Student: Which surface of the target does this binder cover? The target is a DUF3841 domain-containing protein from Bacteroidota, and the binder is a 71-residue minibinder.

Target sequence: MQIRKNKNLLRKTWTNLRAEISKVIAEKQIVEADFRPLSIYENWEQIEEKVYQTFCNSINSKKRPVWLWTNFKLDTFSLSNLQNRPEVYLDKLVEKNEKIWYVVNETINECNKLWFYEGKIKSIQIVINETWFDELYLISKKYEWLICINHHDCIIATGNFMPDRLRKLELEKELK

Starting binder sequence: GDKQWRALNRALREHRHQISRAKSFEHYDEINEKFREEHIKIMGNKEFIDAIIDYLYEPSVGYVFERLRNQ

Predicted complex (target, then binder):
């Protein structure tokens, strides 16, 4: 009874993530070339499938894991207990003009669904700073690397060269 | 209004970050109490702010406990 009362209270009053992102785009005057939602005609399901096939152990389960970041199969490096919020460091990892996938969920207002966007890192950082999320994923459009920020503010890099970039930032004490 | 919710969302991200850096269970409790004090007056809704803290409690307390135990 008590556990469900708190959850119901939050759901009645919590804002919709997609609606909040739309408001940020308008308020910060983010142009479509720099950040936009994928349309229903863009095959987001193929992107999701490619992410699973490339980065996750999919052969060991009939069901996909609730959290992608618990099931990575490639070279992976993670950091926690950062001095600053992890998203502050993203533009030191991702090239300024690279268009990437931004994939995000939250659990209060919706059923932990993944929502798909395309953007450049500086505009993505504005969106992250202005909205709530439970997990987010940045994915190279060539599927070379994936960066996750999870609901513990742990930053996780997996795939080609991105784990080494994150290691280098830690060694240079840019994260502390 | 919309500006209140935006400010709360920014504060929630900062609160989660502070929790990720908690040094003890006493520090964890101080972070949550400070969040309550700052935001109940802003939102005018103690029950809602308490529900937010409870929502963050279960995953964050377990994570903080494991991190501190492993140091």
């Amino acid at each position: 009874m008590q556990i469900r009362k708190n959850k119901n209270l939050l759901r009645k009053t919590w804002t919709n993530l997609r609606a909040e992102i739309s408001k940020v785009i308008a308020e910060k005057q983010i142009v479509e070339a720099d950040f936009r939602p994928l349309s229903i005609y863009e095959n987001w399901e193929q992107i999701e499938e490619k992410v699973y096939q490339t980065f996750c152990n999919s052969i060991n389960s009939k069901k996909r894991p609730v959290w992608l970041w618990t099931n990575f199969k490639l070279d992976t490096f993670s950091l926690s207990n950062l001095q600053n919020r992890p998203e502050v460091y993203l533009d030191k990892l991702v090239e300024k003009n690279e268009k990437i996938w931004y994939v995000v969920n939250e659990t209060i207002n919706e059923c932990n669904k993944l929502w798909f966007y395309e953007g450049k890192i500086k505009s993505i950082q504005i969106v992250i700073n202005e909205t709530w999320f439970d997990e987010l994923y940045l994915i190279s459009k060539k599927y070379e690397w994936l960066i996750c920020i999870n609901h513990h503010d742990c930053i996780i890099a997996t795939g080609n060269f991105m784990p080494d970039r994150l290691r280098k930032l830690e060694l240079e004490k840019e994260l502390k | 209004g919309d500006k209140q919710w935006r400010a709360l969302n920014r504060a929630l991200r900062e609160h989660r970050h502070q929790i990720s850096r908690a040094k003890s269970f006493e520090h964890y409790d101080e972070i949550n109490e400070k969040f309550r004090e700052e935001h109940i007056k802003i939102m005018g809704n103690k029950e809602f702010i308490d529900a937010i803290i409870d929502y963050l409690y279960e995953p964050s307390v377990g994570y903080v406990f494991e991190r501190l135990r492993n140091q």

Tutor: It covers the face of the target's N-terminal helix and several neighboring loops, where leucines and aromatic side chains lie among acidic and other polar groups. The binder meets this surface with its helices 1 and 3. All the structures and effects on binding discussed here come from computation, and none from measurement. Each design makes one swap in the incumbent, meaning the best design so far, and is compared with it.

Student: What happens with W5R, in the binder's helix 1?

Tutor: Predicted binding is unchanged, and the starting design remains the incumbent. The binder's W5 lies against the target's T13, W14 and T15. Arginine still leans on W14 and makes a hydrogen bond to the backbone of T13. That polar contact may make up for the loss of the broad ring surface.

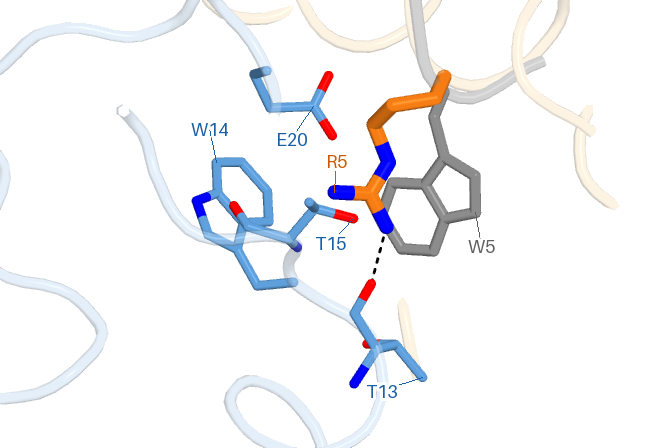
The W5R swap is shown with the old side chain in gray, the new one in orange, and target residues T13, W14, T15 and E20 in blue. Each close-up shows one of several predicted models, with close polar atoms joined by dashes; the text follows the consensus of the predictions, so the two can differ.

Student: And R6N, one position along?

Tutor: It is predicted to be harmless, but brings no gain and is not kept. The binder's R6 forms salt bridges with the target's E20 and E27 and rests against E130. The shorter, neutral asparagine only grazes target K23. Exposed salt bridges compete with water and often contribute little overall, which could be why these can be spared.

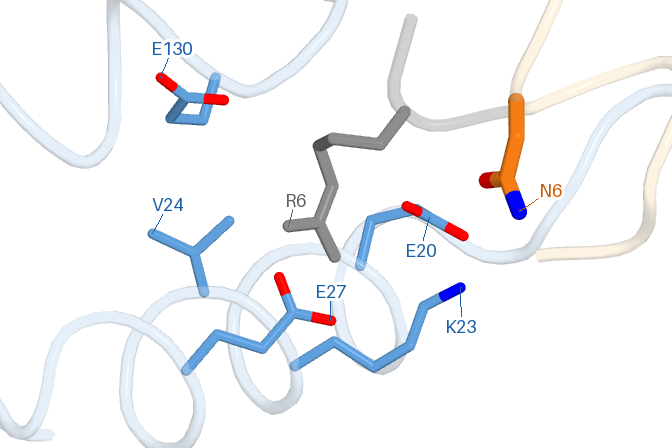
The R6N swap is shown with target residues E20, K23, V24, E27 and E130.

Student: How does Y55F, in helix 3, compare?

Tutor: This design ranks level with the incumbent, so tyrosine stays. The binder's Y55 sets its ring against the target's L10 and I108 and hydrogen-bonds to T107. Phenylalanine lacks the hydroxyl and loses that bond, but keeps both nonpolar contacts and also touches target K7. The ring seems to matter more than the hydroxyl in this setting.

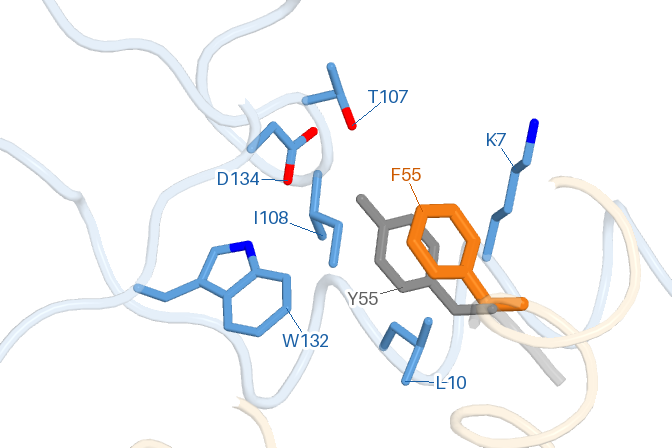
The Y55F swap appears among target residues K7, L10, T107, I108, W132 and D134.

Student: R16E reverses a charge in helix 1. What is the result?

Tutor: The reversal is predicted to be tolerated, though it is not carried forward. The binder's R16 lies along the target's W132, F133 and H151, hydrogen-bonds to the F133 backbone and forms a salt bridge with D153. Glutamate retains only the H151 contact. Elsewhere, however, binder E14 pairs with target R85, and binder H17 and S20 both hydrogen-bond to target D153. These new partnerships may offset the loss.

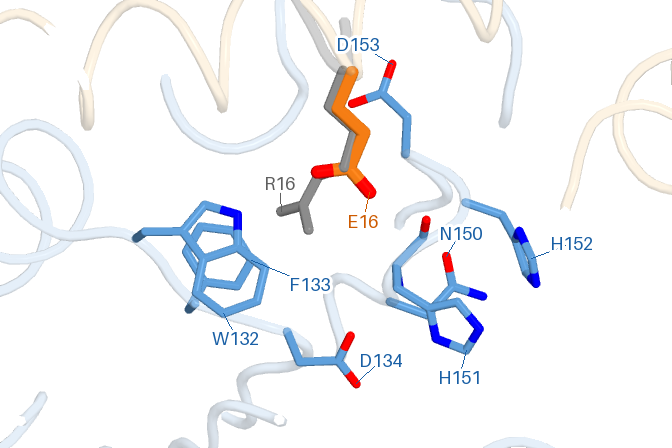
The R16E swap is shown beside target residues including W132, F133, H151 and D153.

Student: What about F25M, in helix 2?

Tutor: It is computed to be favorable, and this design becomes the incumbent. Neither phenylalanine nor methionine at this position makes a lasting contact with the target. Elsewhere, binder A51 loses touch with target L9, and binder I52 with target L10. The contacts do not explain the gain. A flexible methionine might let the binder's helices settle differently, but that is conjecture.

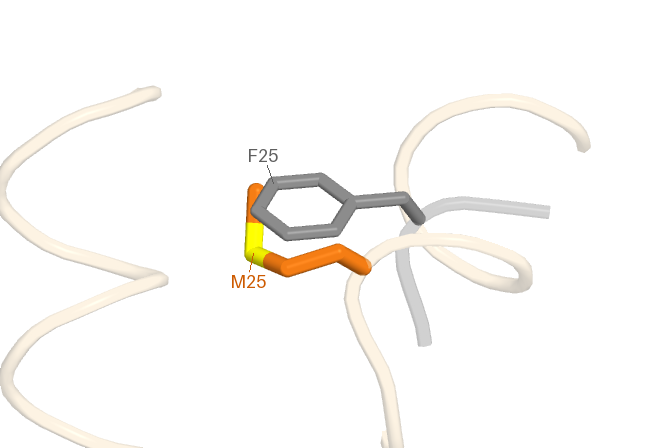
The F25M swap is shown, with no target residue near enough to be drawn.

Student: With M25 in place, how does Y63Q in helix 3 fare?

Tutor: Predicted binding is reduced, and the incumbent keeps its tyrosine. The binder's Y63 rests against the target's H152. Glutamine also touches H152 and even adds a hydrogen bond to it. A plausible reading is that a flat, rigid ring suits this histidine better than a flexible amide, which must give up motion and bound water to make its bond.

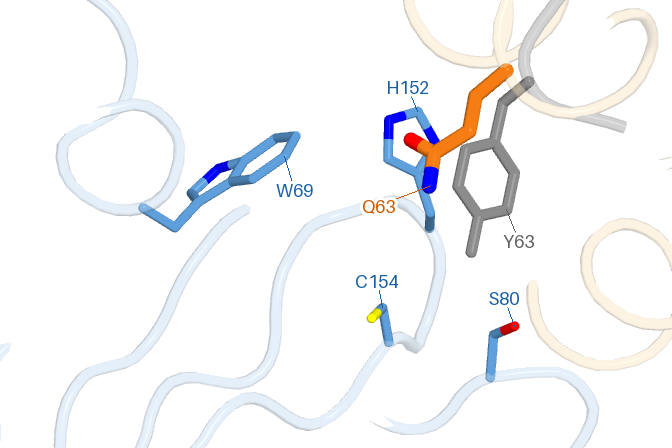
The Y63Q swap is shown with target residues W69, S80, H152 and C154.

Student: What does A11S do in helix 1?

Tutor: The design ranks higher and takes over as the incumbent, carrying both M25 and S11. Neither alanine nor serine here holds a contact with the target. Binder D2 now nestles against target K23, and binder I52 regains its contact with target L10. Any benefit from the added hydroxyl appears indirect, perhaps through a small shift in how the binder sits.

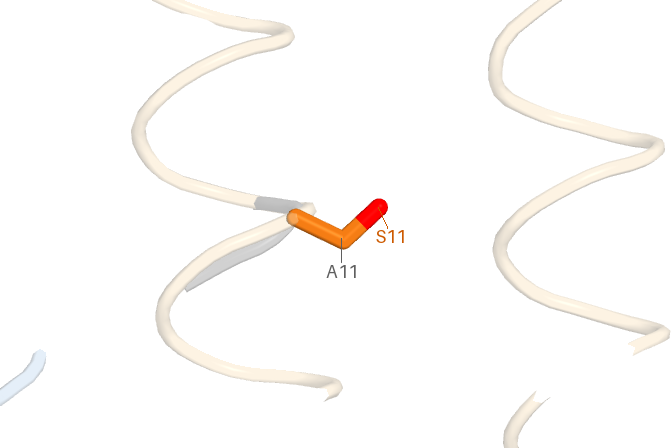
The A11S swap is shown, with no target residue within drawing distance.

Student: Back at binder position 5, what comes of W5V?

Tutor: Valine is predicted to be tolerated, and the incumbent stands. Where tryptophan covers the target's T13, W14 and T15, the small, branched valine only brushes the target's T15 and E20. Since arginine also serves about equally well, the large ring seems to contribute less than its size would suggest.

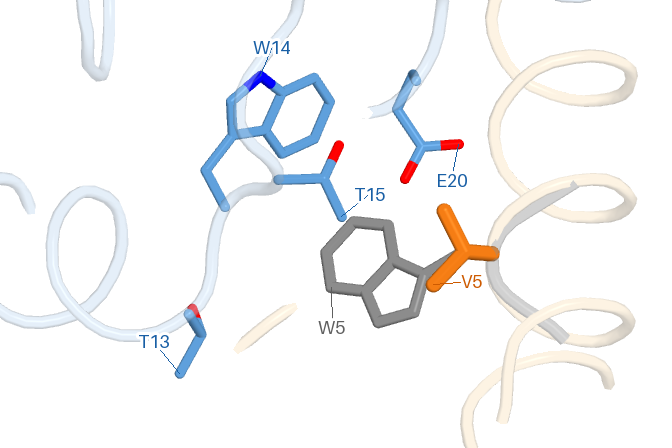
The W5V swap appears next to target residues T13, W14, T15 and E20.

Student: How does F48S, in helix 3, turn out?

Tutor: It leaves predicted binding unchanged and is not adopted. The binder's F48 spans the target's L10, T13 and W14. Serine reaches only T13, touching it and forming a hydrogen bond. Binder I52 also comes against that threonine, and binder R6 gains a salt bridge with target E20, so adjustments elsewhere may cover for the missing ring.

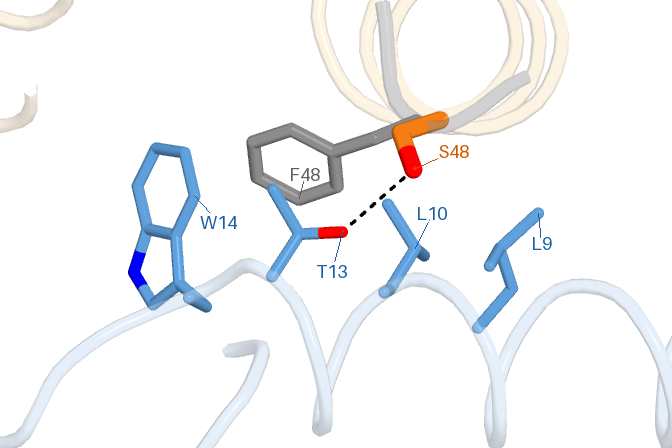
The F48S swap is shown with target residues L9, L10, T13 and W14.

Student: And L56G, further along that helix?

Tutor: That swap is predicted to be damaging, so leucine is retained. The binder's L56 sits against the target's W132, whereas glycine has no side chain to offer. The neighboring binder Y55 also loses its contact with target L10 and its hydrogen bond to target T107, although binder R6 and H17 pick up polar contacts. The likely cost is lost nonpolar packing, possibly compounded by glycine's tendency to loosen a helix.

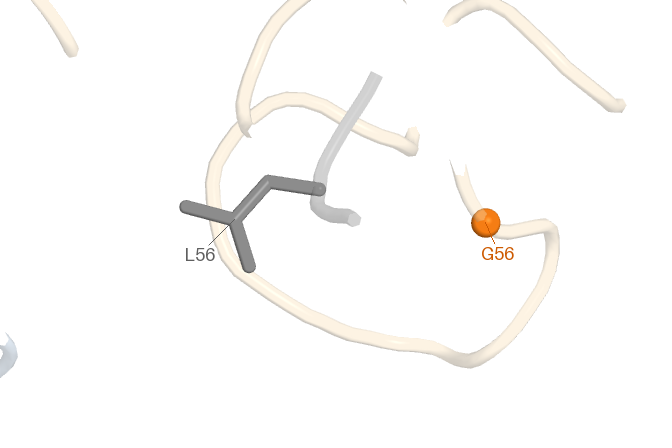
The L56G swap is shown with the old binder laid onto the new pose and no target residue close enough to draw.

Student: What is the outcome of P59R, also in helix 3?

Tutor: Predicted binding is improved, and R59 joins M25 and S11 in the new incumbent. Proline has no stable contact with the target. Arginine forms a salt bridge with the target's D134, and both lies against and hydrogen-bonds to its H151. Binder Y55 changes partners too, leaving the target's K7 and T107 for contact with W14 and a hydrogen bond to D134. A long, positive side chain appears well matched to this acidic loop. Removing proline may also help the helix, and this one swap cannot separate the two effects.

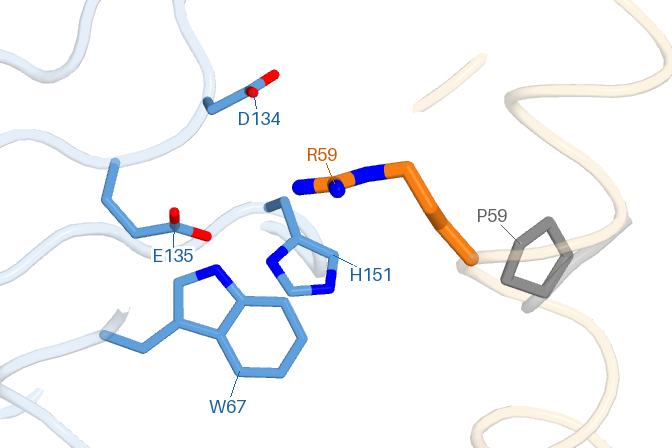
The P59R swap appears among target residues W67, D134, E135 and H151.

Student: Where does R13W, in helix 1, rank?

Tutor: It ranks lower, and the incumbent is unaltered. The binder's R13 forms salt bridges with the target's E87 and D153, hydrogen-bonds to the I128 backbone, and lies along R85, W132 and F133. Tryptophan still touches those last three, hydrogen-bonds to D153 and removes the close approach of like charges at R85. But both salt bridges go, and binder E47, F48 and A51 lose contacts with the target's N-terminal helix, though A51 finds others. The site seems to prefer a positive charge between its acids to extra aromatic bulk.

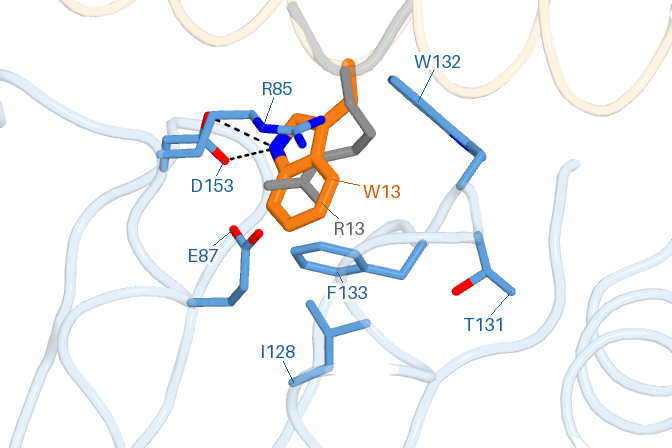
The R13W swap is shown with target residues including R85, E87, I128, W132, F133 and D153.

Student: What about I52V, in helix 3?

Tutor: It is computed to be neutral, so isoleucine stays. The binder's I52 touches the target's L10 and W14, while valine, one carbon smaller, reaches only W14. The contact with L10 appears dispensable, perhaps because binder F48, A51 and Y55 also cover that leucine.

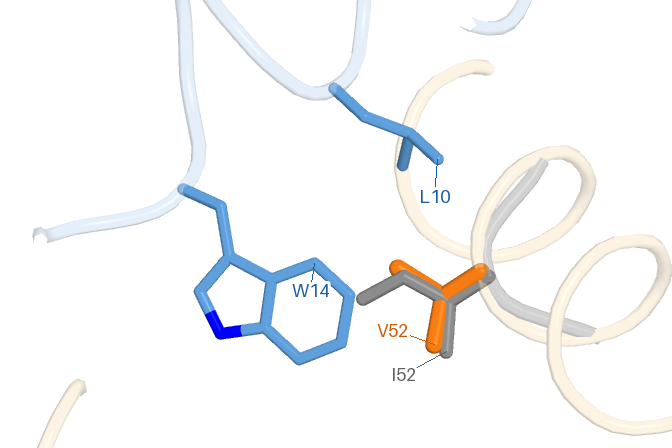
The I52V swap is shown beside target residues L10 and W14.

Student: How does the design with S20A in helix 1 do?

Tutor: It ranks about the same as the incumbent and does not replace it. Serine and alanine alike only skim the target's N81, H152 and D153. Hydrogen bonds from binder R21 to target N81 and from binder D54 to target N6 drop out, with no evident cost. The serine hydroxyl seems to do little here.

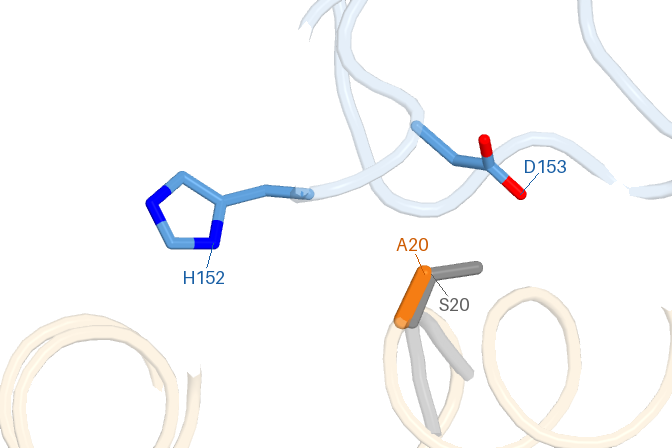
The S20A swap appears with target residues H152 and D153.

Student: And H17M, in the same helix?

Tutor: Methionine is predicted to be harmless, without earning a place. The binder's H17 rests on the target's N84 and R85 and hydrogen-bonds to the Q83 backbone. Methionine keeps the first two contacts and loses the bond, while its own backbone bonds to target D153. Binder S20 gains a bond to the backbone of target H152, as binder R13 and R16 shed some contacts. It looks like an even trade.

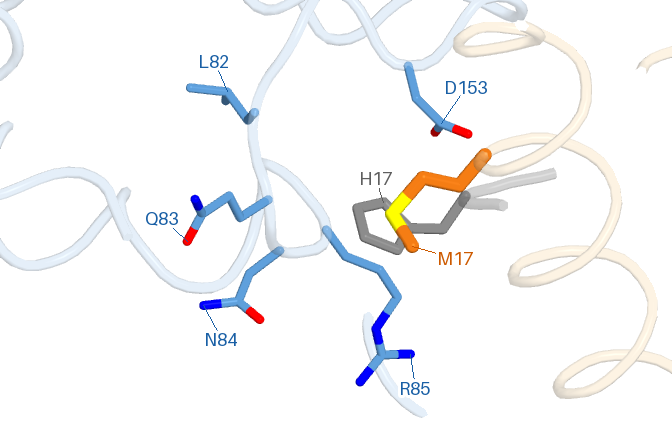
The H17M swap is shown with target residues L82, Q83, N84, R85 and D153.

Student: What does F48S give now that the incumbent carries R59?

Tutor: Once again predicted binding is unchanged, and F48 remains. In place of phenylalanine's contacts with the target's L10, T13 and W14, serine has only a glancing approach to L9 and T13, this time without a hydrogen bond. That bond is therefore unlikely to be the reason serine is accepted. Binder R6 again pairs with target E20, which may compensate, or the ring may simply add little.

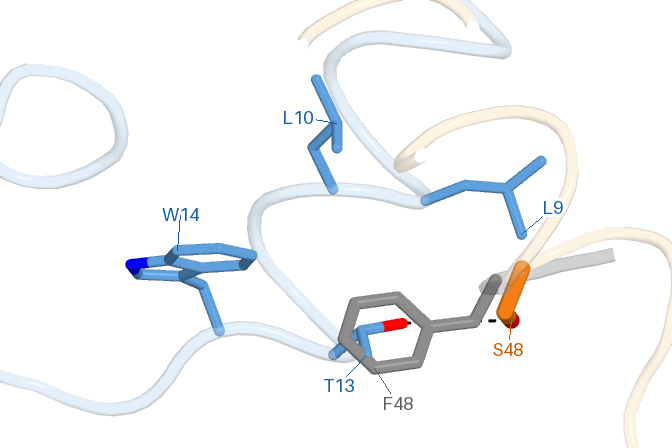
The F48S swap is shown facing target residues L9, L10, T13 and W14.

Student: What follows from E47Q, in helix 3?

Tutor: The swap is predicted to be tolerated, and the incumbent holds. Glutamate and glutamine both lie against the target's L9. They are nearly the same shape, and leucine offers no charge to pair with, which probably explains why removing the negative charge makes no clear difference.

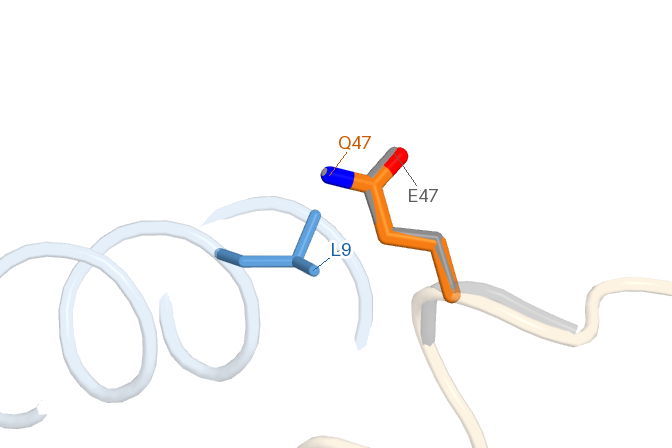
The E47Q swap is shown next to target residue L9.

Student: Which design is best overall?

Tutor: The one carrying F25M, A11S and P59R. It ranks far higher than the start, and its interface is predicted with confidence.

Its sequence is: GDKQWRALNRSLREHRHQISRAKSMEHYDEINEKFREEHIKIMGNKEFIDAIIDYLYERSVGYVFERLRNQ

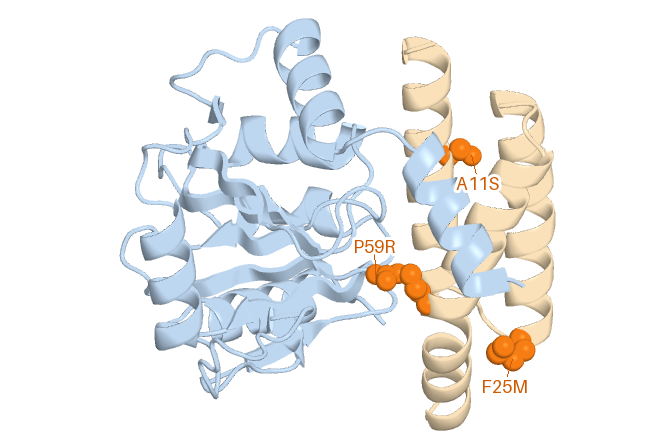
The whole final complex is shown with the target in pale blue, the binder in pale orange, and the side chains that differ from the start as orange spheres.

Student: So what does this target want from a binder?

Tutor: The predictions favor long, positive side chains at two binder positions: R13, between the target's E87 and D153, and R59, beside its D134 and H151. They also favor a nonpolar side chain such as L56 against target W132, and an aromatic one such as Y63 against target H152. Away from the interface they prefer M25 and S11 in the binder, for reasons the contacts leave open.

Many contacts do not by themselves make a position essential. Binder positions 5, 6, 16, 17, 20, 47, 48, 52 and 55 each accept a swap with little predicted change, although those swaps are made singly, and the ones at 52 and 55 preserve a nonpolar side chain. What the predictions advise against is trading the charge at binder position 13 for aromatic bulk, stripping position 56 to glycine, or giving up the ring at position 63 for a flexible amide, even one that adds a hydrogen bond.